# Substitutions in a minibinder against Bacteroidota glutathione peroxidase

The target was glutathione peroxidase from Bacteroidota.

Target sequence: MNKVFLLLSTFLIFTAMTFQNEKELKTIYNFKAKSLDGIDFDFNSLKGKKVLIVNTASECGYTSQYSELEALFKKYGKSGGLVILGFPCNQFGGQEPGSASEIQTFCTKNYGVTFQMMGKIDVKGNQQHPIYKWLTTKEENNKENSNVTWNFNKYLIDEKGQYICHLGSNDSPNCEKIINWLEGK

Starting binder sequence: MSKEFYKNLKNISKEAKEKYYKEMDEALKESEELFEELKPILGEEEADKIVNKGLKAVMEYLAMKYYGK

Computed backbone of the complex, before any changes:
Amino acid sequence: MNKVFLLLSTFLIFTAMTFQNEKELKTIYNFKAKSLDGIDFDFNSLKGKKVLIVNTASECGYTSQYSELEALFKKYGKSGGLVILGFPCNQFGGQEPGSASEIQTFCTKNYGVTFQMMGKIDVKGNQQHPIYKWLTTKEENNKENSNVTWNFNKYLIDEKGQYICHLGSNDSPNCEKIINWLEGK
Amino acid sequence: MSKEFYKNLKNISKEAKEKYYKEMDEALKESEELFEELKPILGEEEADKIVNKGLKAVMEYLAMKYYGK
Repeated sequence: MNKVFLLLSTFLIFTAMTFQNEKELKTIYNFKAKSLDGIDFDFNSLKGKKVLIVNTASECGYTSQYSELEALFKKYGKSGGLVILGFPCNQFGGQEPGSASEIQTFCTKNYGVTFQMMGKIDVKGNQQHPIYKWLTTKEENNKENSNVTWNFNKYLIDEKGQYICHLGSNDSPNCEKIINWLEGK
Repeated sequence: MSKEFYKNLKNISKEAKEKYYKEMDEALKESEELFEELKPILGEEEADKIVNKGLKAVMEYLAMKYYGK
């Protein structure tokens, strides 16, 4: 066997191994997190549904977006096609300092939230939750790098649990990009 | 800014939110630039603290300006 054939053979084996690893890339279904009430959330329940992930805060100038997210969920979630996951986070201006109970009361009482609220997490830094490591890192999500810049950043996930895109605080829950995504346009 | 202020944001007009969002978007962009400038000087943790504190102050000012009194 000459050196050229051996080099080509080793390259093909390496390429096949690399390709197979990429086929096993993580989806949203590979992760674990608790709901706001402290119960393990079943990520398999997301299969076949569009998912909107948002980091939230109660004491923020963007906090009216709770009402917009609720309106979005009422319109698209009742058909079973949309799930919204709200992750409280205190890392931006310290604007979510409350306990799980205080957060639950605030969301429900003041903004009528009925979509799924999750346990408070870190979305950046050394203690970043694995979901947000996946959302922000191209090598994990196979699409793009991003930064969670402030409260109410959104991430869109398709019906196969695959990453679609990132939207910032200023992208309203009812912006054209989100509505077109939900309506298949 | 008190917790009571943030309980009442559900009735903010579209026009007020658009003005807030526009100026806040500019502040967020400027803050990212400042963070990158400070990071090699102060380290990531200290740069983040300074930028975060400044953004909080700007957000509170803009919320008062466009949403309240």

All structures and changes in binding described here were predicted by computation, and none was confirmed by measurement.

## Binder position 57 and the helix 1 contacts

The first candidate carried Ala57→Leu, and the bottom line was essentially unaffected predicted binding. Neither residue at this helix 3 position made steady contact with the target. Binder Leu9 gained packing against target Thr63 without evident benefit, and the starting design remained the incumbent.

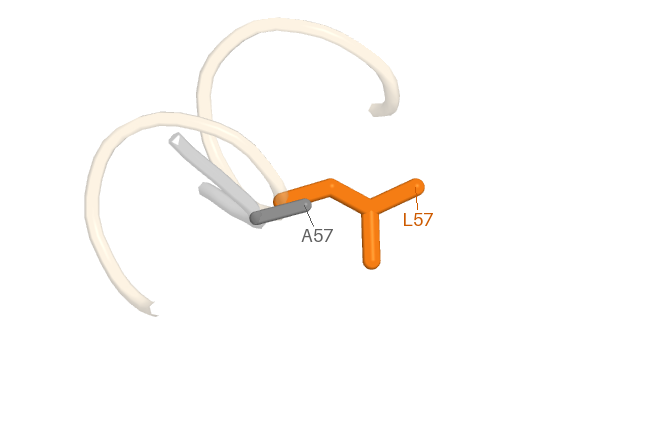
Ala57→Leu, with no target residue near enough to draw; close-ups show old side chains in gray, new ones in orange and target residues in blue. These views use one predicted model apiece and draw its polar contacts as dashes; the text counts only contacts that most of the models share.

For the binder in complex with the target, Leu9→Glu was predicted to reduce affinity. In helix 1, leucine had packed against target Gly61 and Ser64 while its backbone hydrogen-bonded to target Tyr111. Glutamate bonded instead to the backbone of target Thr63 and Ser64, and the backbones of binder positions 6 and 9 both lost their bonds to Tyr111. The new polar contacts apparently did not compensate, and the substitution was discarded.

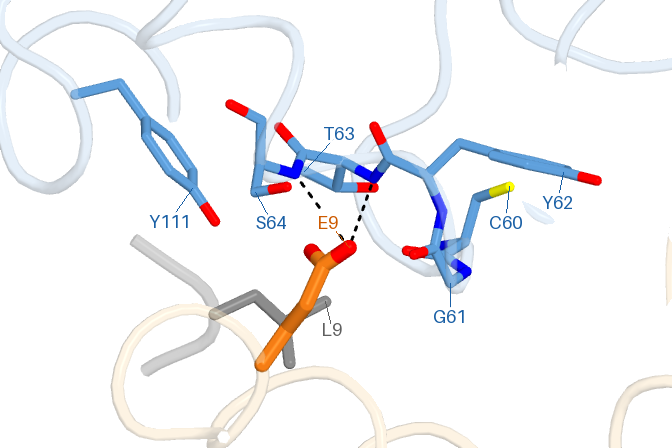
Leu9→Glu with target Cys60 through Ser64 and Tyr111.

For the Lys10→Phe candidate, predicted affinity fell relative to the incumbent. Lysine had lain against target Tyr111, whereas phenylalanine met target Ser67 in a shifted pose that cost binder Tyr6 its contacts with target Glu59, Cys60 and Tyr111. A rigid ring may have fitted less well than a flexible chain, and lysine was retained.

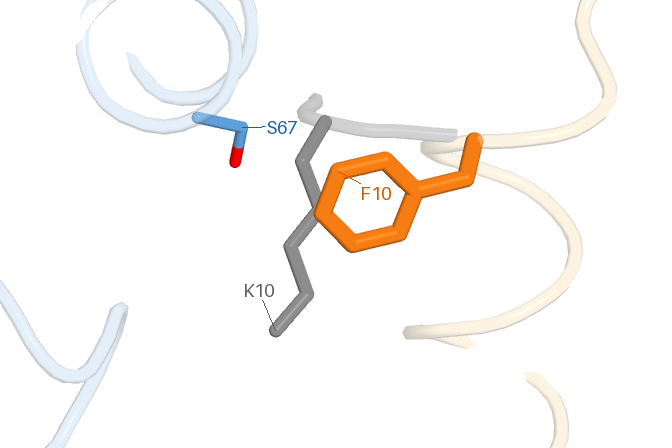
Lys10→Phe with target Ser67, the old binder superposed on the new pose.

## The surface around target Cys60, Tyr62 and Trp150

Once Glu32→Gly and Met59→Ile were in the sequence, predicted affinity was much lower, and the pair was rejected. Binder Met59, in helix 3, had packed against target Cys60, Tyr62 and Trp150, while binder Glu32, in helix 2, only grazed target Thr149. No reliable pose was obtained. Glycine can destabilize a helix and isoleucine branches close to the backbone, but neither could be singled out as the cause.

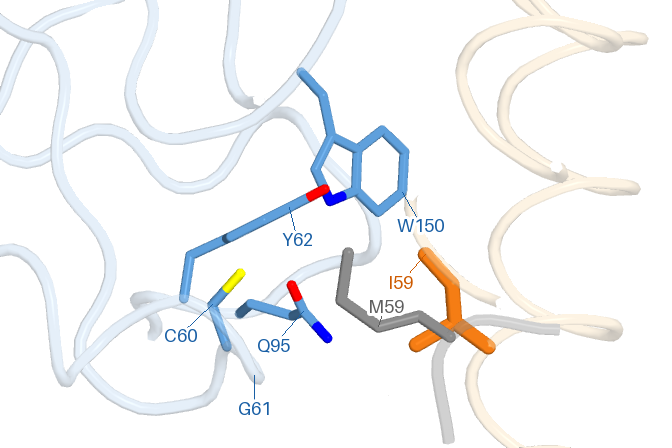
Met59→Ile with target Cys60, Gly61, Tyr62, Gln95 and Trp150.

With Leu9→Val and Lys56→Met introduced, predicted affinity fell sharply, and neither was kept. Valine still touched target Ser64 but lost the packing on target Gly61 and the backbone bond to target Tyr111. Methionine, in helix 3, still lay against target Gly93 but could not replace lysine's hydrogen bond to its backbone. Either loss may have contributed.

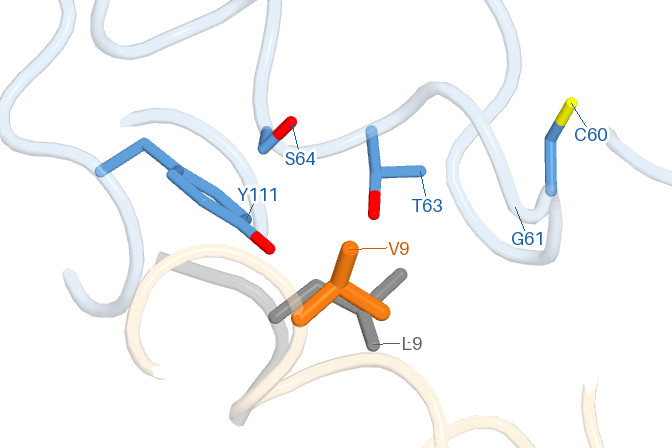
Leu9→Val with target Cys60, Gly61, Thr63, Ser64 and Tyr111.

The bottom line on Leu28→Ile with Ser31→Ala was improved predicted binding, and this candidate became the incumbent. Isoleucine kept leucine's packing on target Trp150 and also reached target Thr149, while position 31, also in helix 2, made no steady contact in either form. Better nonpolar packing or alanine's helix preference may have outweighed the loss of hydrogen bonds from binder Tyr21 and Asp25 to target Asn170. The two substitutions were not tested separately.

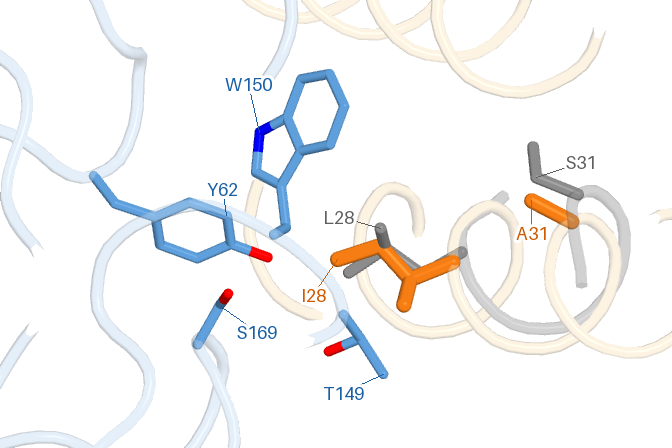
Leu28→Ile and Ser31→Ala with target Tyr62, Thr149, Trp150 and Ser169.

The combination of Tyr6→Arg and Tyr20→Gln was predicted to be strongly affinity-reducing and was dropped. Binder Tyr6 had packed on target Glu59 and Cys60, and binder Tyr20 on target Gly61 and Tyr62. Neither replacement held a steady contact, the pose shifted, and binder Lys3 and Lys7 lost their packing too. Flexible polar chains seemed poor substitutes for the rings, although their separate effects were unresolved.

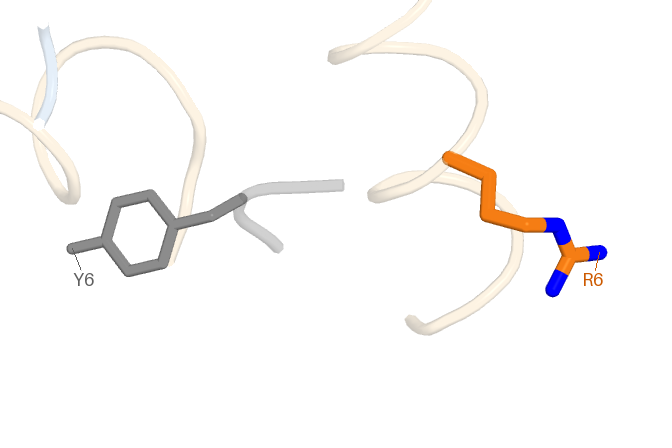
Tyr6→Arg, the old binder superposed on the new pose, with no target residue near enough to draw.

For Met59→Arg, predicted affinity fell far below that of the incumbent, which was retained. Binder Met59 by now only brushed target Glu59, Cys60, Gly61 and Gln95. With arginine, the complex could not be modelled reliably. A long, positively charged side chain may have been hard to accommodate there, despite the nearby target glutamate.

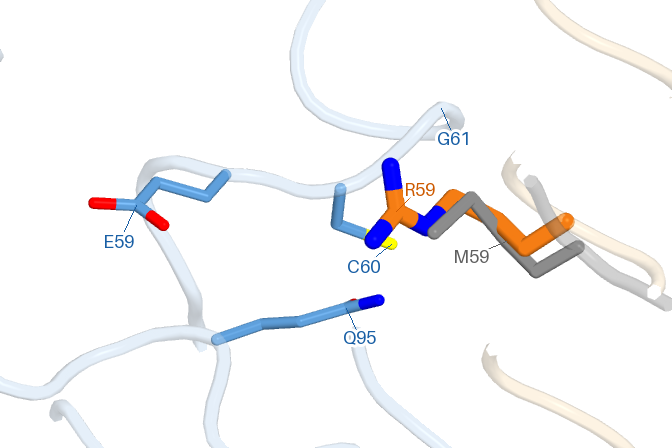
Met59→Arg with target Glu59, Cys60, Gly61 and Gln95.

## The target's Cys60 and Gly93 loops

Once Tyr6→Phe was in place, predicted affinity was higher, and the substitution was carried forward. Phenylalanine preserved both the packing on target Glu59 and Cys60 and the backbone bond to target Tyr111, so the contacts did not explain the gain. Removing the hydroxyl may have lowered the cost of excluding water from the ring.

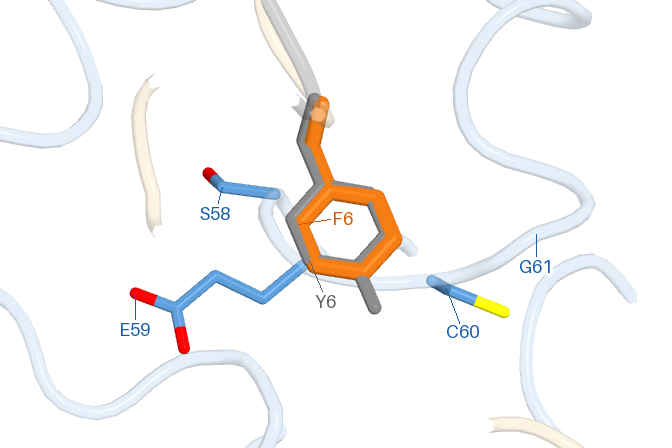
Tyr6→Phe with target Ser58, Glu59, Cys60 and Gly61.

With Met59→Asp introduced, predicted affinity rose, giving a new incumbent. In place of methionine's glancing contacts, aspartate packed on target Cys60 and hydrogen-bonded to target Gln95 and the backbone of target Gly61. A short carboxylate was probably well placed to accept bonds from these groups, which neither isoleucine nor arginine could have done in the same way.

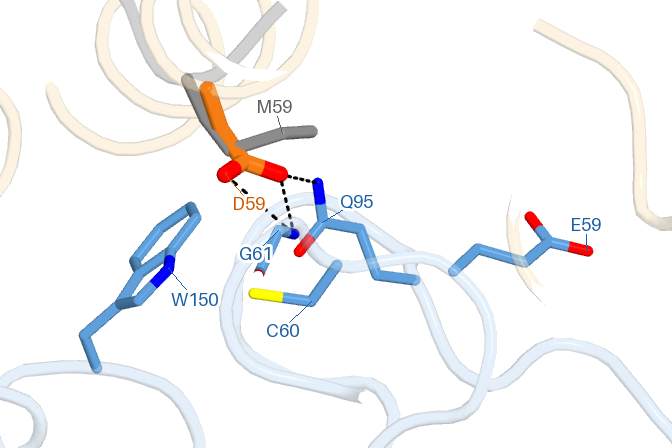
Met59→Asp with target Glu59, Cys60, Gly61, Gln95 and Trp150.

The bottom line on Lys56→Gln was little change in predicted binding, so lysine stayed. Glutamine reproduced both the packing on target Gly93 and the hydrogen bond to its backbone. This suggested that a neutral donor could serve here as well as a charged one.

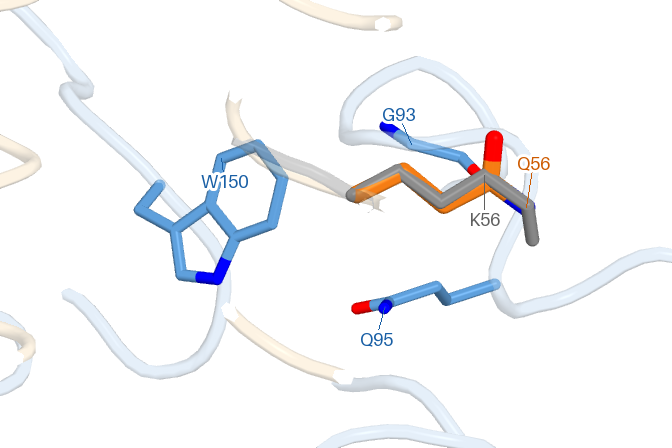
Lys56→Gln with target Gly93, Gln95 and Trp150.

## Helix 2 and the flanks of the interface

In the modelled complex, Lys3→Tyr with Ile28→Ala was strongly affinity-reducing and was not adopted. Position 3, in helix 1, exchanged target Glu59 for target Phe106, while alanine lost the packing that isoleucine by then made on target Tyr62 and Trp150. Binder Lys56 and Tyr67 also lost their hydrogen bonds to the target backbone. Removing bulk beside the target's aromatic rings was a plausible cause, though Tyr3 may have shared responsibility.

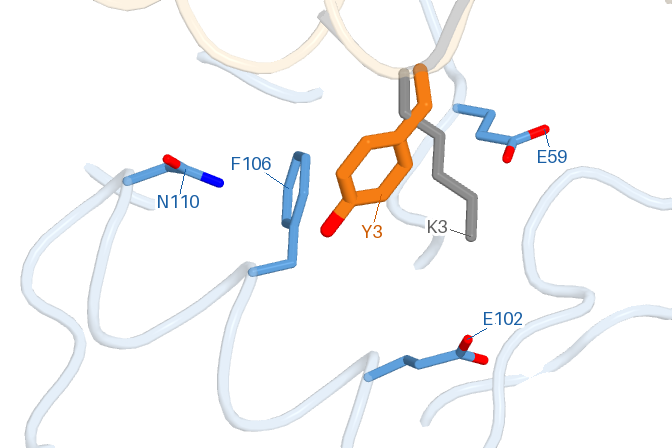
Lys3→Tyr with target Glu59, Glu102, Phe106 and Asn110.

For the candidate with Tyr21→Val and Leu55→Phe, predicted affinity fell steeply, and the incumbent stood. Valine, in helix 2, kept contact with target Asn170 but lost tyrosine's packing on target Tyr62 and its hydrogen bond to target Gln65. Phenylalanine, in helix 3, packed on target Trp150 as leucine had, but binder Met24 and Ile28 lost that contact. Crowding by the larger ring may have compounded the losses at position 21.

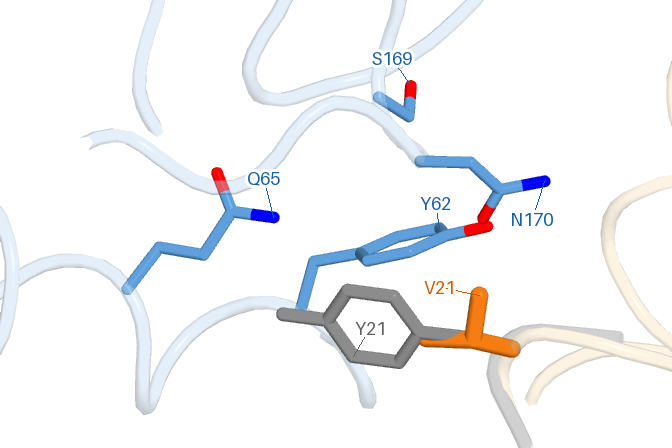
Tyr21→Val with target Tyr62, Gln65, Ser169 and Asn170.

Once Asp48→Glu was in helix 3, predicted affinity was about the same, and aspartate was kept. The longer acid preserved the salt bridge to target Lys124 and added packing against it, while binder Lys10 lost its contact with target Tyr111. Either acid seemed able to reach the flexible target lysine.

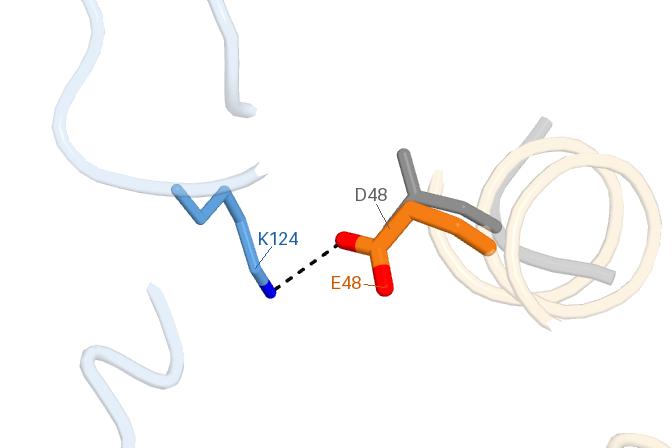
Asp48→Glu with target Lys124.

With Asp25→Met and Tyr67→His introduced, predicted affinity fell, and both were set aside. Methionine packed on target Asn170 as aspartate had. Histidine, in helix 3, lost tyrosine's packing and hydrogen bond at target Gly61, and binder Leu9 lost its backbone bond to target Tyr111. Histidine's shorter reach was the likelier explanation, but it was not tested alone.

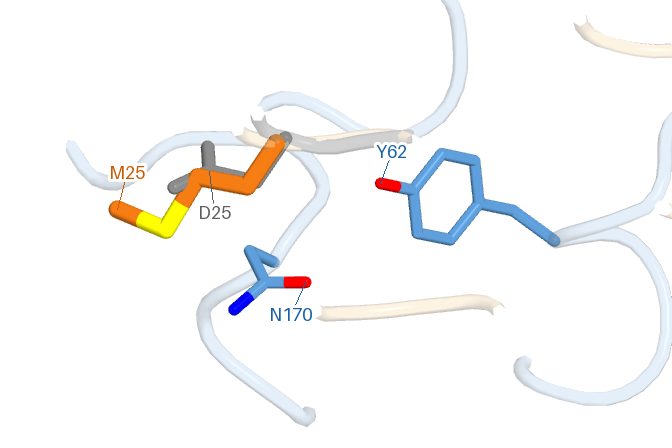
Asp25→Met with target Tyr62 and Asn170.

The bottom line on Leu9→Thr with Ala63→His was much poorer predicted binding, and the incumbent was unchanged. Threonine hydrogen-bonded to target Tyr111 but gave up leucine's backbone bond and its packing on target Gly61 and Ser64. Binder Phe6 also lost its bond to Tyr111, while binder position 63 only skimmed Gly61 in either form. As with the glutamate and valine candidates, losing leucine's fit may have unsettled helix 1, although a contribution from histidine was not excluded.

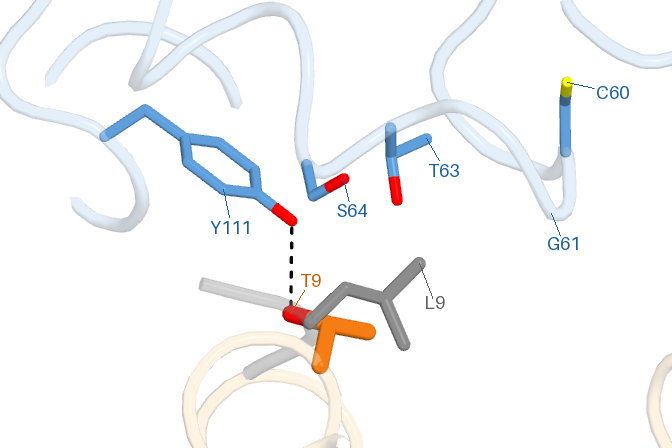
Leu9→Thr with target Cys60, Gly61, Thr63, Ser64 and Tyr111.

Ala57→Leu, tried again on the current incumbent, was predicted to be affinity-neutral and was not retained. The position still made no steady target contact, so the added nonpolar surface apparently had nothing on the target to pack against.

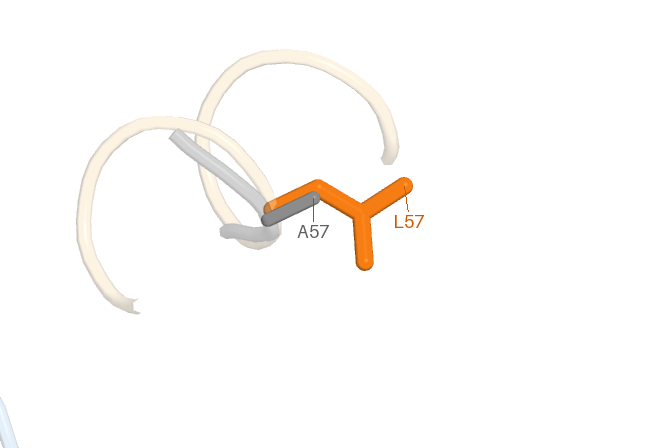
Ala57→Leu, with no target residue near enough to draw.

For Tyr21→Leu, predicted affinity fell well below the incumbent's, and tyrosine was kept. Leucine preserved packing on target Tyr62 and Asn170 but could not hydrogen-bond to target Gln65. Elsewhere, binder Lys10 lost its packing on target Tyr111, and binder Asp59 on target Cys60. Consistent with the valine candidate, aliphatic packing appeared insufficient without the ring and its hydroxyl.

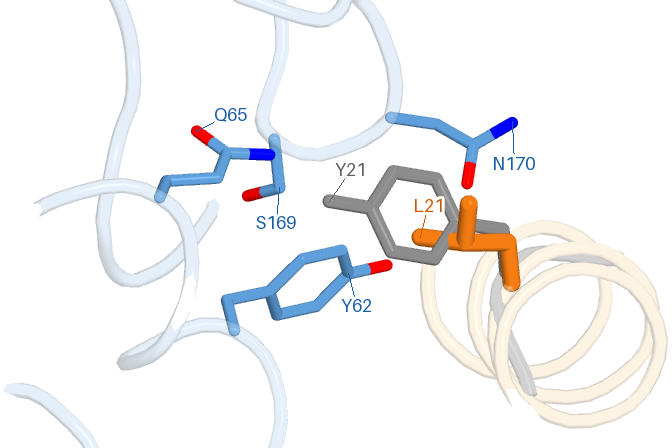
Tyr21→Leu with target Tyr62, Gln65, Ser169 and Asn170.

## The interface as a whole

The best design carried Tyr6→Phe, Leu28→Ile, Ser31→Ala and Met59→Asp. It was predicted to bind far better than the starting design, and its interface was modelled with confidence.

Final binder sequence: MSKEFFKNLKNISKEAKEKYYKEMDEAIKEAEELFEELKPILGEEEADKIVNKGLKAVDEYLAMKYYGK

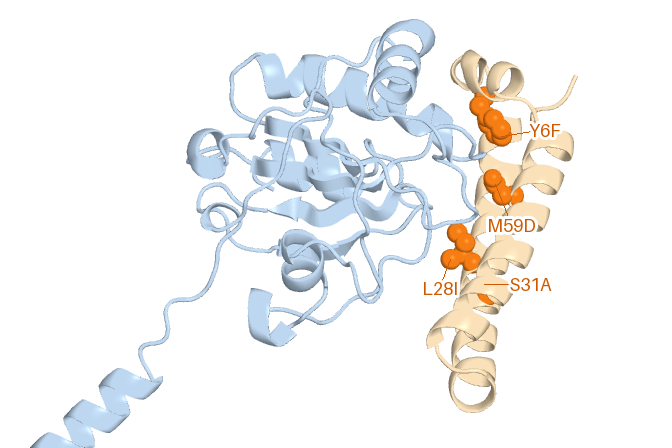
The final complex, with the target in pale blue, the binder in pale orange and side chains that differ from the start as orange spheres.

In helix 1, the predictions favored phenylalanine at position 6, leucine at 9 and lysine at 10, set against the target's Cys60 loop and Tyr111. In helix 2, they favored tyrosine at 21, which combined packing on target Tyr62 with a bond to target Gln65. Results from paired substitutions also supported keeping Tyr20 and a sizeable aliphatic residue at 28, which joined binder Met24 and Leu55 around target Trp150.

In helix 3, the predictions favored a short acid at 59 to bond with target Gly61 and Gln95 and, less certainly, tyrosine at 67. Either acid served at 48 opposite target Lys124, and either lysine or glutamine at 56 opposite target Gly93. Added bulk at 57 brought no predicted gain. The substitutions to avoid, on these predictions, were arginine at 59, phenylalanine at 10, aliphatic residues at 21, and replacements of Leu9 that disrupted the binder's backbone bonds to target Tyr111.